A nanobody against a Mycolicibacterium anti-anti-sigma factor

The target, an anti-anti-sigma factor from Mycolicibacterium: MSTAWQSATVVRISAGGEVDAANSERLARYVFRYGANCRHLILDLSGVEFFAVDAFSTLRTIGHRCATAQVNWTLIPSRAVSRVLTLADPRGVLLSDALIAS

The starting nanobody, numbered sequentially along the chain: QVQLVESGGGLVQAGGSLRLSCAASGSTSGIDYMGWYRQAPGKQRDFLAVISSDGRTLYADSVKGRFTISRDNAKNTAYLQMNSLKVEDTAVYYCAALEYSYPFKPYWGQGTQVTVSS

Predicted complex (target, then binder):
Amino acid sequence: MSTAWQSATVVRISAGGEVDAANSERLARYVFRYGANCRHLILDLSGVEFFAVDAFSTLRTIGHRCATAQVNWTLIPSRAVSRVLTLADPRGVLLSDALIAS
Amino acid sequence: QVQLVESGGGLVQAGGSLRLSCAASGSTSGIDYMGWYRQAPGKQRDFLAVISSDGRTLYADSVKGRFTISRDNAKNTAYLQMNSLKVEDTAVYYCAALEYSYPFKPYWGQGTQVTVSS
């Protein structure tokens, strides 16, 4: 996982490889620690090659925390993440505060 | 190709329970996910629950604790156990299945009606 501030208020957090229930809480903690004090979070999962369906709840957790903190966020999915989004959030309702980049 | 057939719908009193079944047939060896969705009149289709072939589950917050998805891989069948039913659960319930391989377009059943009376 990596962190790059794009401005004083915009942070990009990137992850790749495999994400499942065993490591998705670590992803969430990383986002909350290194994304603190941003006004816009870019969560770049474009490098994720496998995304387990039970890890989707972590994306809901991130979205909830962003909404509570009044932080805008953008999700950049991979094919693997998009596959789970198709099943679990086909209309974008669960991630309504996020901009989903194709 | 995969065909999905839902069963178990019907009329039930509020507070009651129903169990839906979704049987998959055809080329079923490639199915990864099976899931349940519903659509009430005048509303869009909502996600309820999904289960992977290895038993990992995800539920919509609105039904978590009341609905349980399960699956029998030997029968290529998914189930939705619905407890503590409310009038607002009245809808057509759809089964979906998604294969491991690209493209990631679900197969859909024809739906089964669930009606919850007060």

All structures here were modeled rather than measured, so every effect on binding is a prediction.

1. P106Y replaced a CDR3 proline that rested against the target's Thr86. The calculation strongly disfavored it relative to the starting design, which remained the incumbent, or best so far. The variant had no reliable binding pose, perhaps because a large aromatic ring did not fit beside that helix.

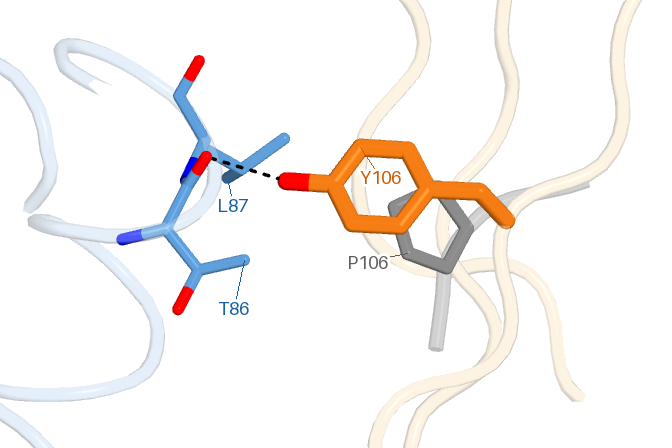
P106Y near target Thr86 and Leu87, with the old side chain gray, the new one orange and target residues blue. In every panel, a dashed line is a polar contact in that particular model; the text follows the consensus of the predictions, so the two can differ.

2. D32N neutralized a CDR1 aspartate that formed a salt bridge with the target's Arg83. This swap was heavily disfavored, and the model could not place the binder with certainty. Asparagine is almost the same shape as aspartate, so the missing charge was the likely cause.

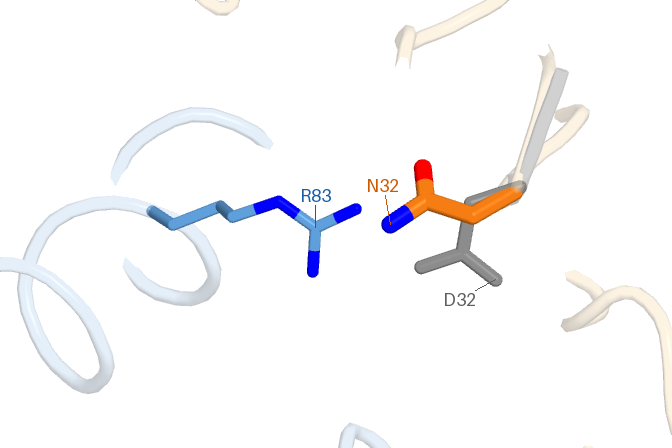
D32N overlaid on the earlier pose, beside target Arg83.

3. L58I altered a CDR2 leucine lying against the target's Val53 and Phe56. The calculation came down firmly against it and gave no dependable pose. Isoleucine is similarly hydrophobic but branches nearer the backbone, which suggests that this patch was sensitive to shape.

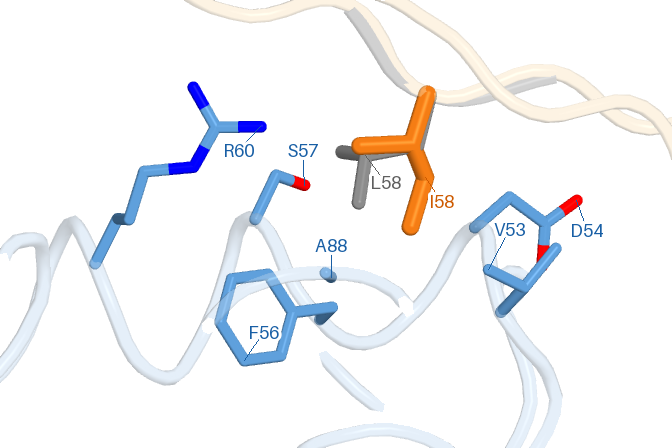
L58I overlaid on the earlier pose, near target Val53, Phe56 and Arg60.

4. V50I+T57A+L98I combined two CDR2 swaps with one in CDR3. Val50 had grazed the target's Val53 and Leu87, Thr57 had brushed its Asp54, and Leu98 had leaned on its Leu87. The variant was disfavored. Its pose was uncertain, and no single swap could be blamed.

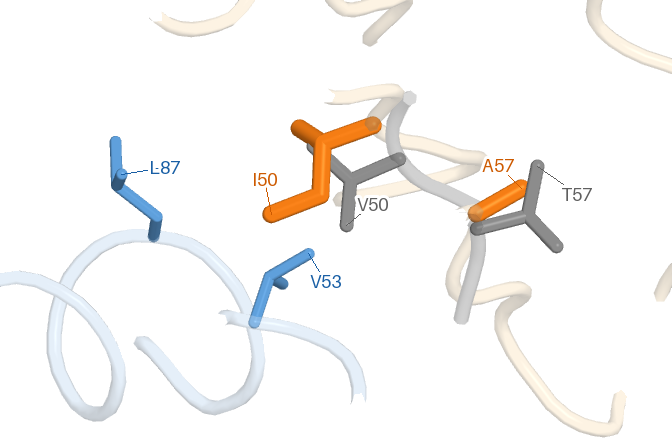
V50I and T57A with target Val53 and Leu87.

5. R56H+L58Q+F104Q spanned CDR2 and CDR3. Arg56 had touched the target's Ala52 and paired with its Asp54, Leu58 had covered its Val53 and Phe56, and Phe104 had lain against its Arg79 and Arg83. Together the swaps were strongly disfavored, with no trustworthy pose. Losing a charge pair and hydrophobic surface at once may have been too much.

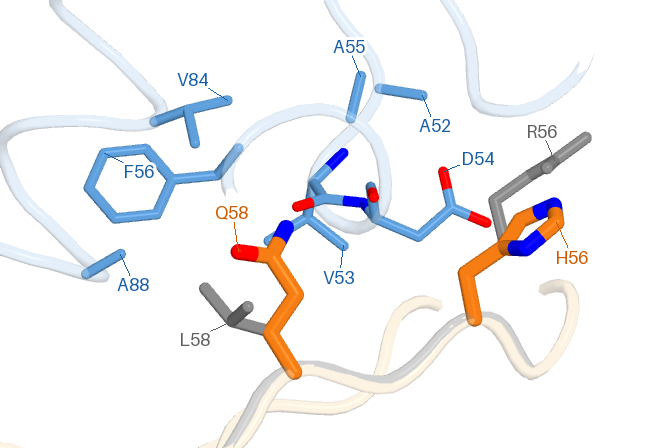
L58Q and R56H overlaid on the earlier pose, near target Ala52, Val53, Asp54 and Phe56.

6. Y33D exchanged a CDR1 ring that contacted the target's Val53, Arg83 and Leu87 for a short acid. The calculation favored it by a wide margin, making it the incumbent. Asp33 formed a salt bridge with Arg83 and still touched Leu87. Elsewhere, binder Val50 settled against Leu87 and binder Arg56 paired with target Asp20. The new charge may have helped, but so might simply removing a bulky ring.

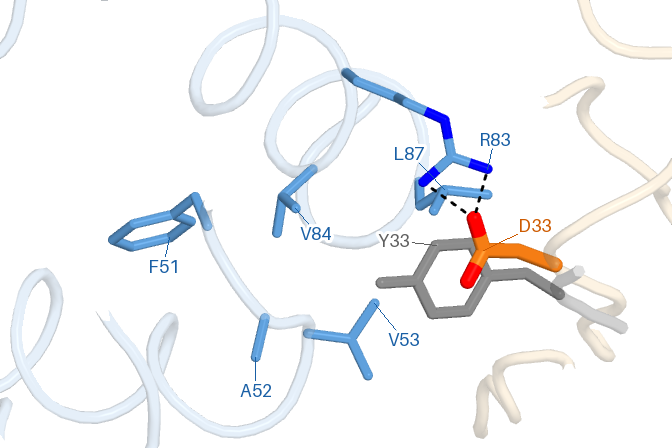
Y33D among target Val53, Arg83, Val84 and Leu87.

7. D33E+R56V+Y59F lengthened the acid that met the target's Arg83 and Leu87, removed the arginine bridging its Asp20 and Asp54, and altered a CDR2 tyrosine that skimmed its Arg60. The combination was sharply disfavored. No convincing pose emerged, and the three effects could not be separated.

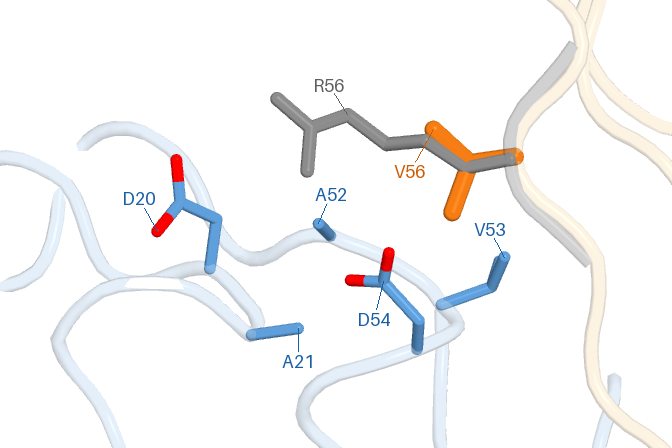
R56V overlaid on the earlier pose, near target Asp20, Ala52 and Asp54.

8. L98Q put an amide in place of the CDR3 leucine touching the target's Arg83 and Leu87. The calculation disfavored it. Gln98 kept the Leu87 contact but lost Arg83, and a polar tip probably suited these hydrocarbon surfaces less well.

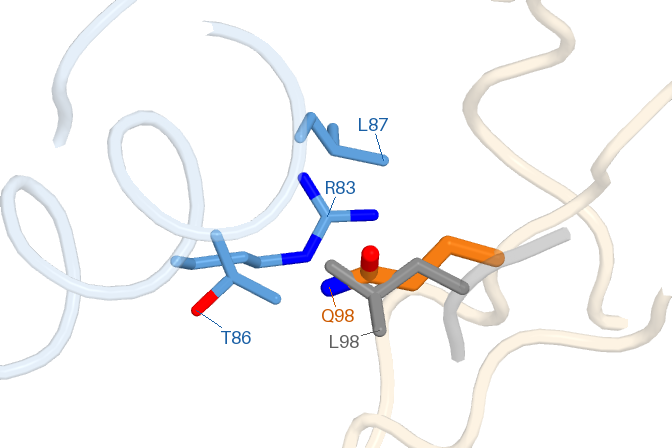
L98Q with target Arg83, Thr86 and Leu87.

9. D33Q removed the charge from the CDR1 residue that paired with the target's Arg83 and touched its Leu87. The calculation was indifferent, so Asp33 stayed. Gln33 lay against target Val53 and Leu87 and hydrogen-bonded to the Arg83 backbone. Binder Tyr37 and Phe47 gained contact with Leu87, while binder Asp32 and Glu99 lost some with Arg83. Charge at position 33 thus seemed dispensable, pointing to size as tyrosine's drawback.

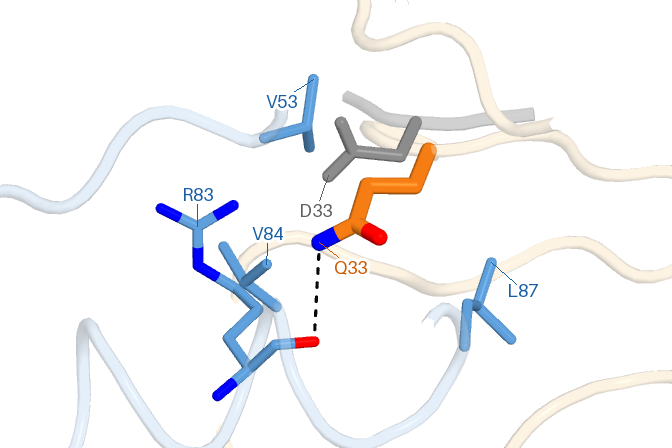
D33Q among target Val53, Arg83, Val84 and Leu87.

10. F104N replaced the CDR3 ring lying against the target's Arg79 and Arg83. This variant was favored and became the incumbent. Asn104 hydrogen-bonded to target Thr86, binder Pro103 met Arg83, and framework Phe47 reached Leu87, although binder Tyr102 left Arg79 and Glu99 lost its backbone bond to Arg83. A small polar residue apparently let the loop sit better along the helix.

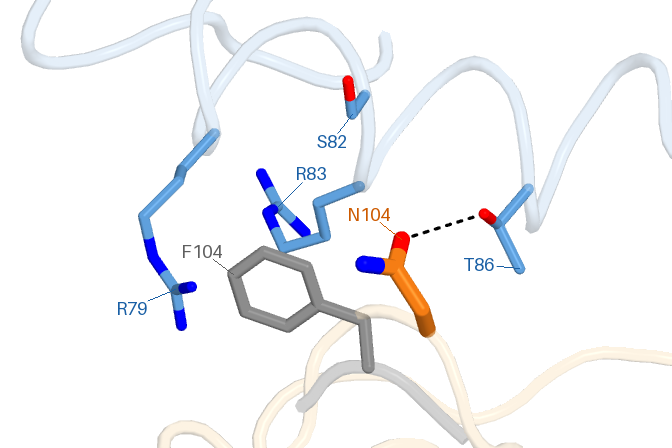
F104N beside target Arg79, Ser82, Arg83 and Thr86.

11. N104V exchanged that asparagine, bonded to the target's Thr86, for a nonpolar residue of similar size. It was heavily disfavored. Val104 touched target Arg83 and Thr86, but its side chain could not hydrogen-bond, and binder Phe47, Leu58 and Pro103 each lost a contact. Smallness alone seemed insufficient here.

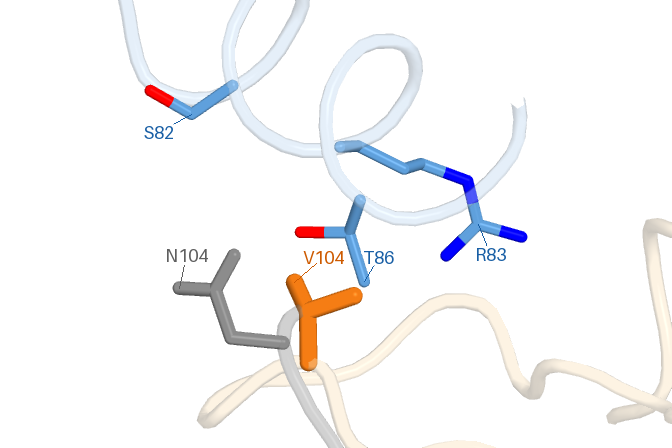
N104V beside target Ser82, Arg83 and Thr86.

12. S101E added an acid at a CDR3 position that had no lasting contact with the target. The calculation showed no real preference, and the incumbent stood. Glu101 only brushed target Arg79, probably too loosely for the opposite charges to matter.

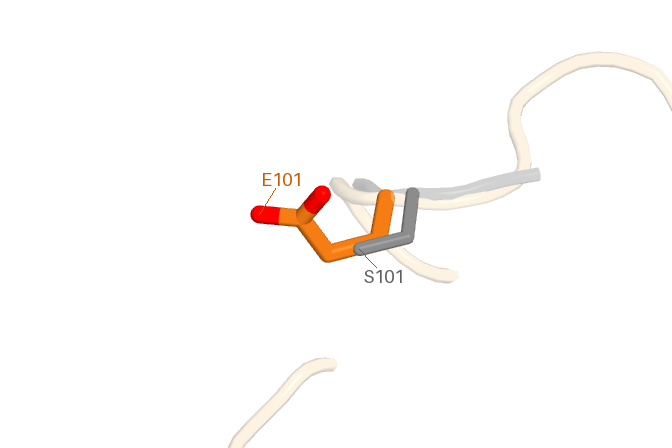
S101E, with no target residue near enough to draw.

13. Y102D placed an acid one position along, where the tyrosine no longer touched the target consistently. The swap was disfavored. Asp102 merely grazed target Arg79. Binder Asp32 and Glu99 regained contacts with Arg83, but Asn104 and Pro106 both lost hold of target Thr86, suggesting an unhelpful shift of the loop.

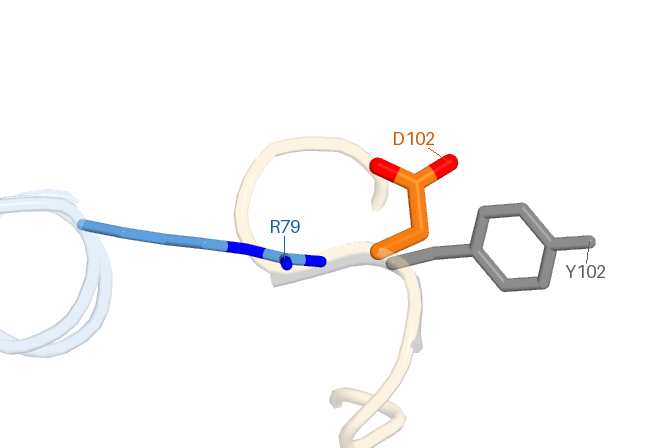
Y102D near target Arg79.

14. L98G+E99D+Y100S trimmed three consecutive CDR3 residues, of which only Leu98 held the target steadily, at Arg83 and Leu87. The calculation strongly disfavored the set. None of the replacements made a stable contact, and binder Phe47 and Val50 came away from Leu87, as did Leu58 from target Val53. Deleting the leucine side chain plausibly loosened the hydrophobic cluster, though the other swaps may have contributed.

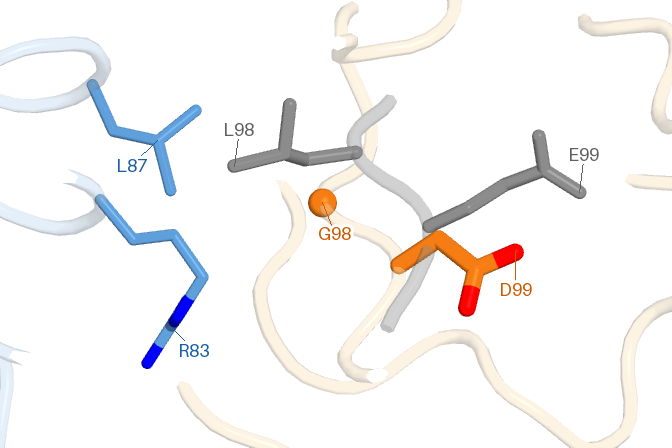
L98G and E99D with target Arg83 and Leu87.

15. D33L+S52D+P106V touched all three CDRs. Asp33 had contacted the target's Arg83 and Leu87, Ser52 had skimmed its Val53 and Arg83, and Pro106 had rested on its Thr86. The calculation favored the trio, which was carried forward. Leu33 nestled among target Val53, Arg83, Val84 and Leu87, Val106 met Leu87, and Asp52 only grazed Val53. Binder Leu98 and Pro103 gained contacts with target Thr86 and Ser82, respectively. Fuller hydrophobic packing may have outweighed the lost salt bridges of binder residues 33 and 56, but no swap could be credited alone.

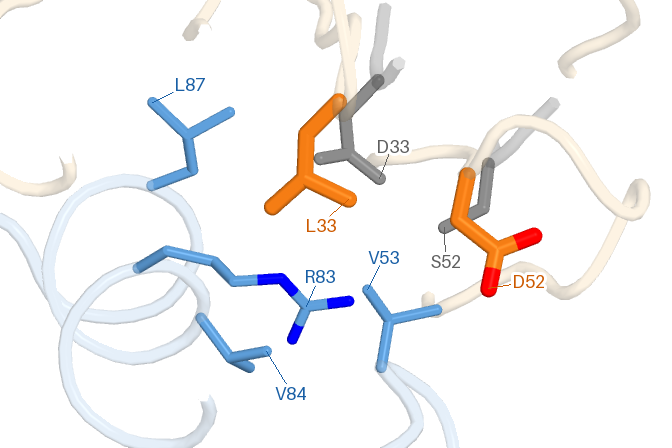
D33L and S52D with target Val53, Arg83, Val84 and Leu87.

16. P103F replaced a CDR3 proline that lay along the target's Arg79, Ser82 and Arg83, its backbone hydrogen-bonded to that chain's Thr86. The variant was neither favored nor disfavored, and proline was kept. Phe103 made no persistent contact, but binder Tyr100 engaged target Ala80 and binder Asn104 met Arg83, which may have compensated.

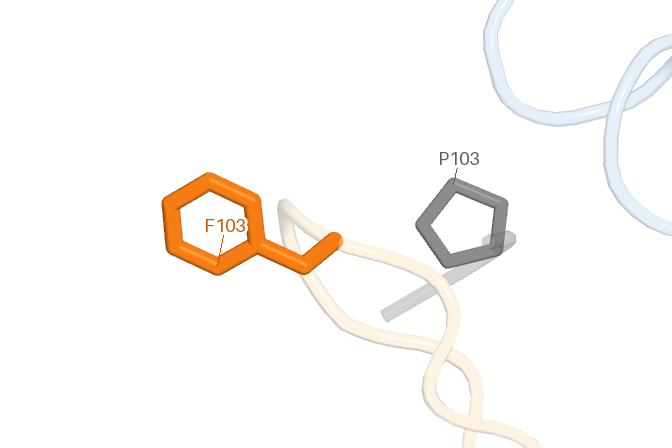
P103F with the old binder overlaid on the new pose and no target residue near enough to draw.

17. V50T+D52Q+P103V changed the CDR2 valine against the target's Val53 and Leu87, the aspartate grazing its Val53, and the same CDR3 proline. The calculation disfavored this by a large margin. Gln52 gained contacts with target Phe50, Ala52 and Val53, including a backbone hydrogen bond. However, Thr50 lost target Leu87, Val103 lost Arg83 and Thr86, and binder Leu98 lost Thr86. The weakened grip on that helix probably outweighed the gains.

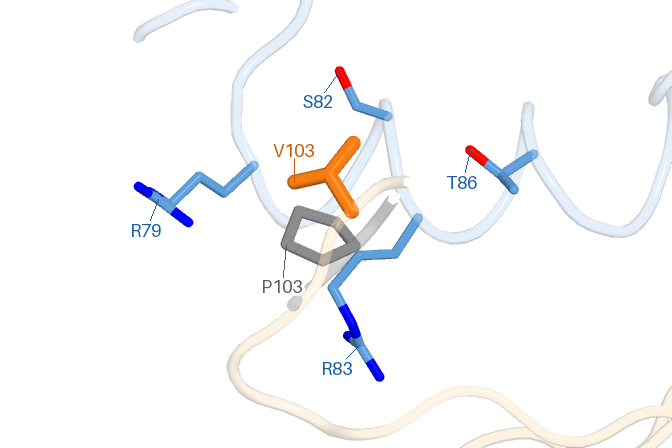
P103V beside target Arg79, Ser82, Arg83 and Thr86.

The best design overall was variant 15, carrying Y33L+S52D+F104N+P106V relative to the start. The calculation strongly favored it over the starting nanobody and modeled its interface with confidence.

Its sequence: QVQLVESGGGLVQAGGSLRLSCAASGSTSGIDLMGWYRQAPGKQRDFLAVIDSDGRTLYADSVKGRFTISRDNAKNTAYLQMNSLKVEDTAVYYCAALEYSYPNKVYWGQGTQVTVSS

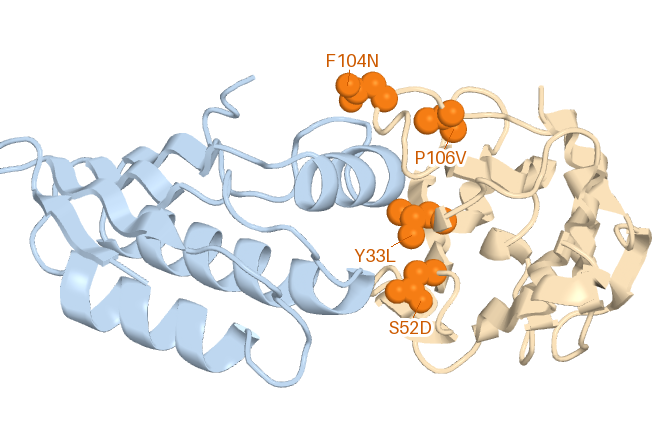
The final complex, with the target pale blue, the binder pale orange and side chains that differ from the start as orange spheres.

The predictions favor a binder that surrounds the target's Leu87 and nearby Val53 with well-fitted hydrophobic groups: Leu33, Val50, Leu98 and Val106, backed by framework Tyr37 and Phe47. Position 33 also accepts aspartate or glutamine, so avoiding tyrosine's bulk seems to matter more than polarity. Around this center, they favor an acid at binder position 32 for target Arg83, leucine at 58 against target Phe56, and asparagine at 104, which bonded to target Thr86 when introduced. Framework Asp46 and Asp61 pair with target Arg91 and Arg60, though neither was varied.

The calculations argue against tyrosine at binder position 106, isoleucine at 58, valine at 104, glutamine at 98 and neutralizing Asp32. Acids at 101 or 102, near target Arg79, brought no predicted benefit, and neither did a larger ring at 103.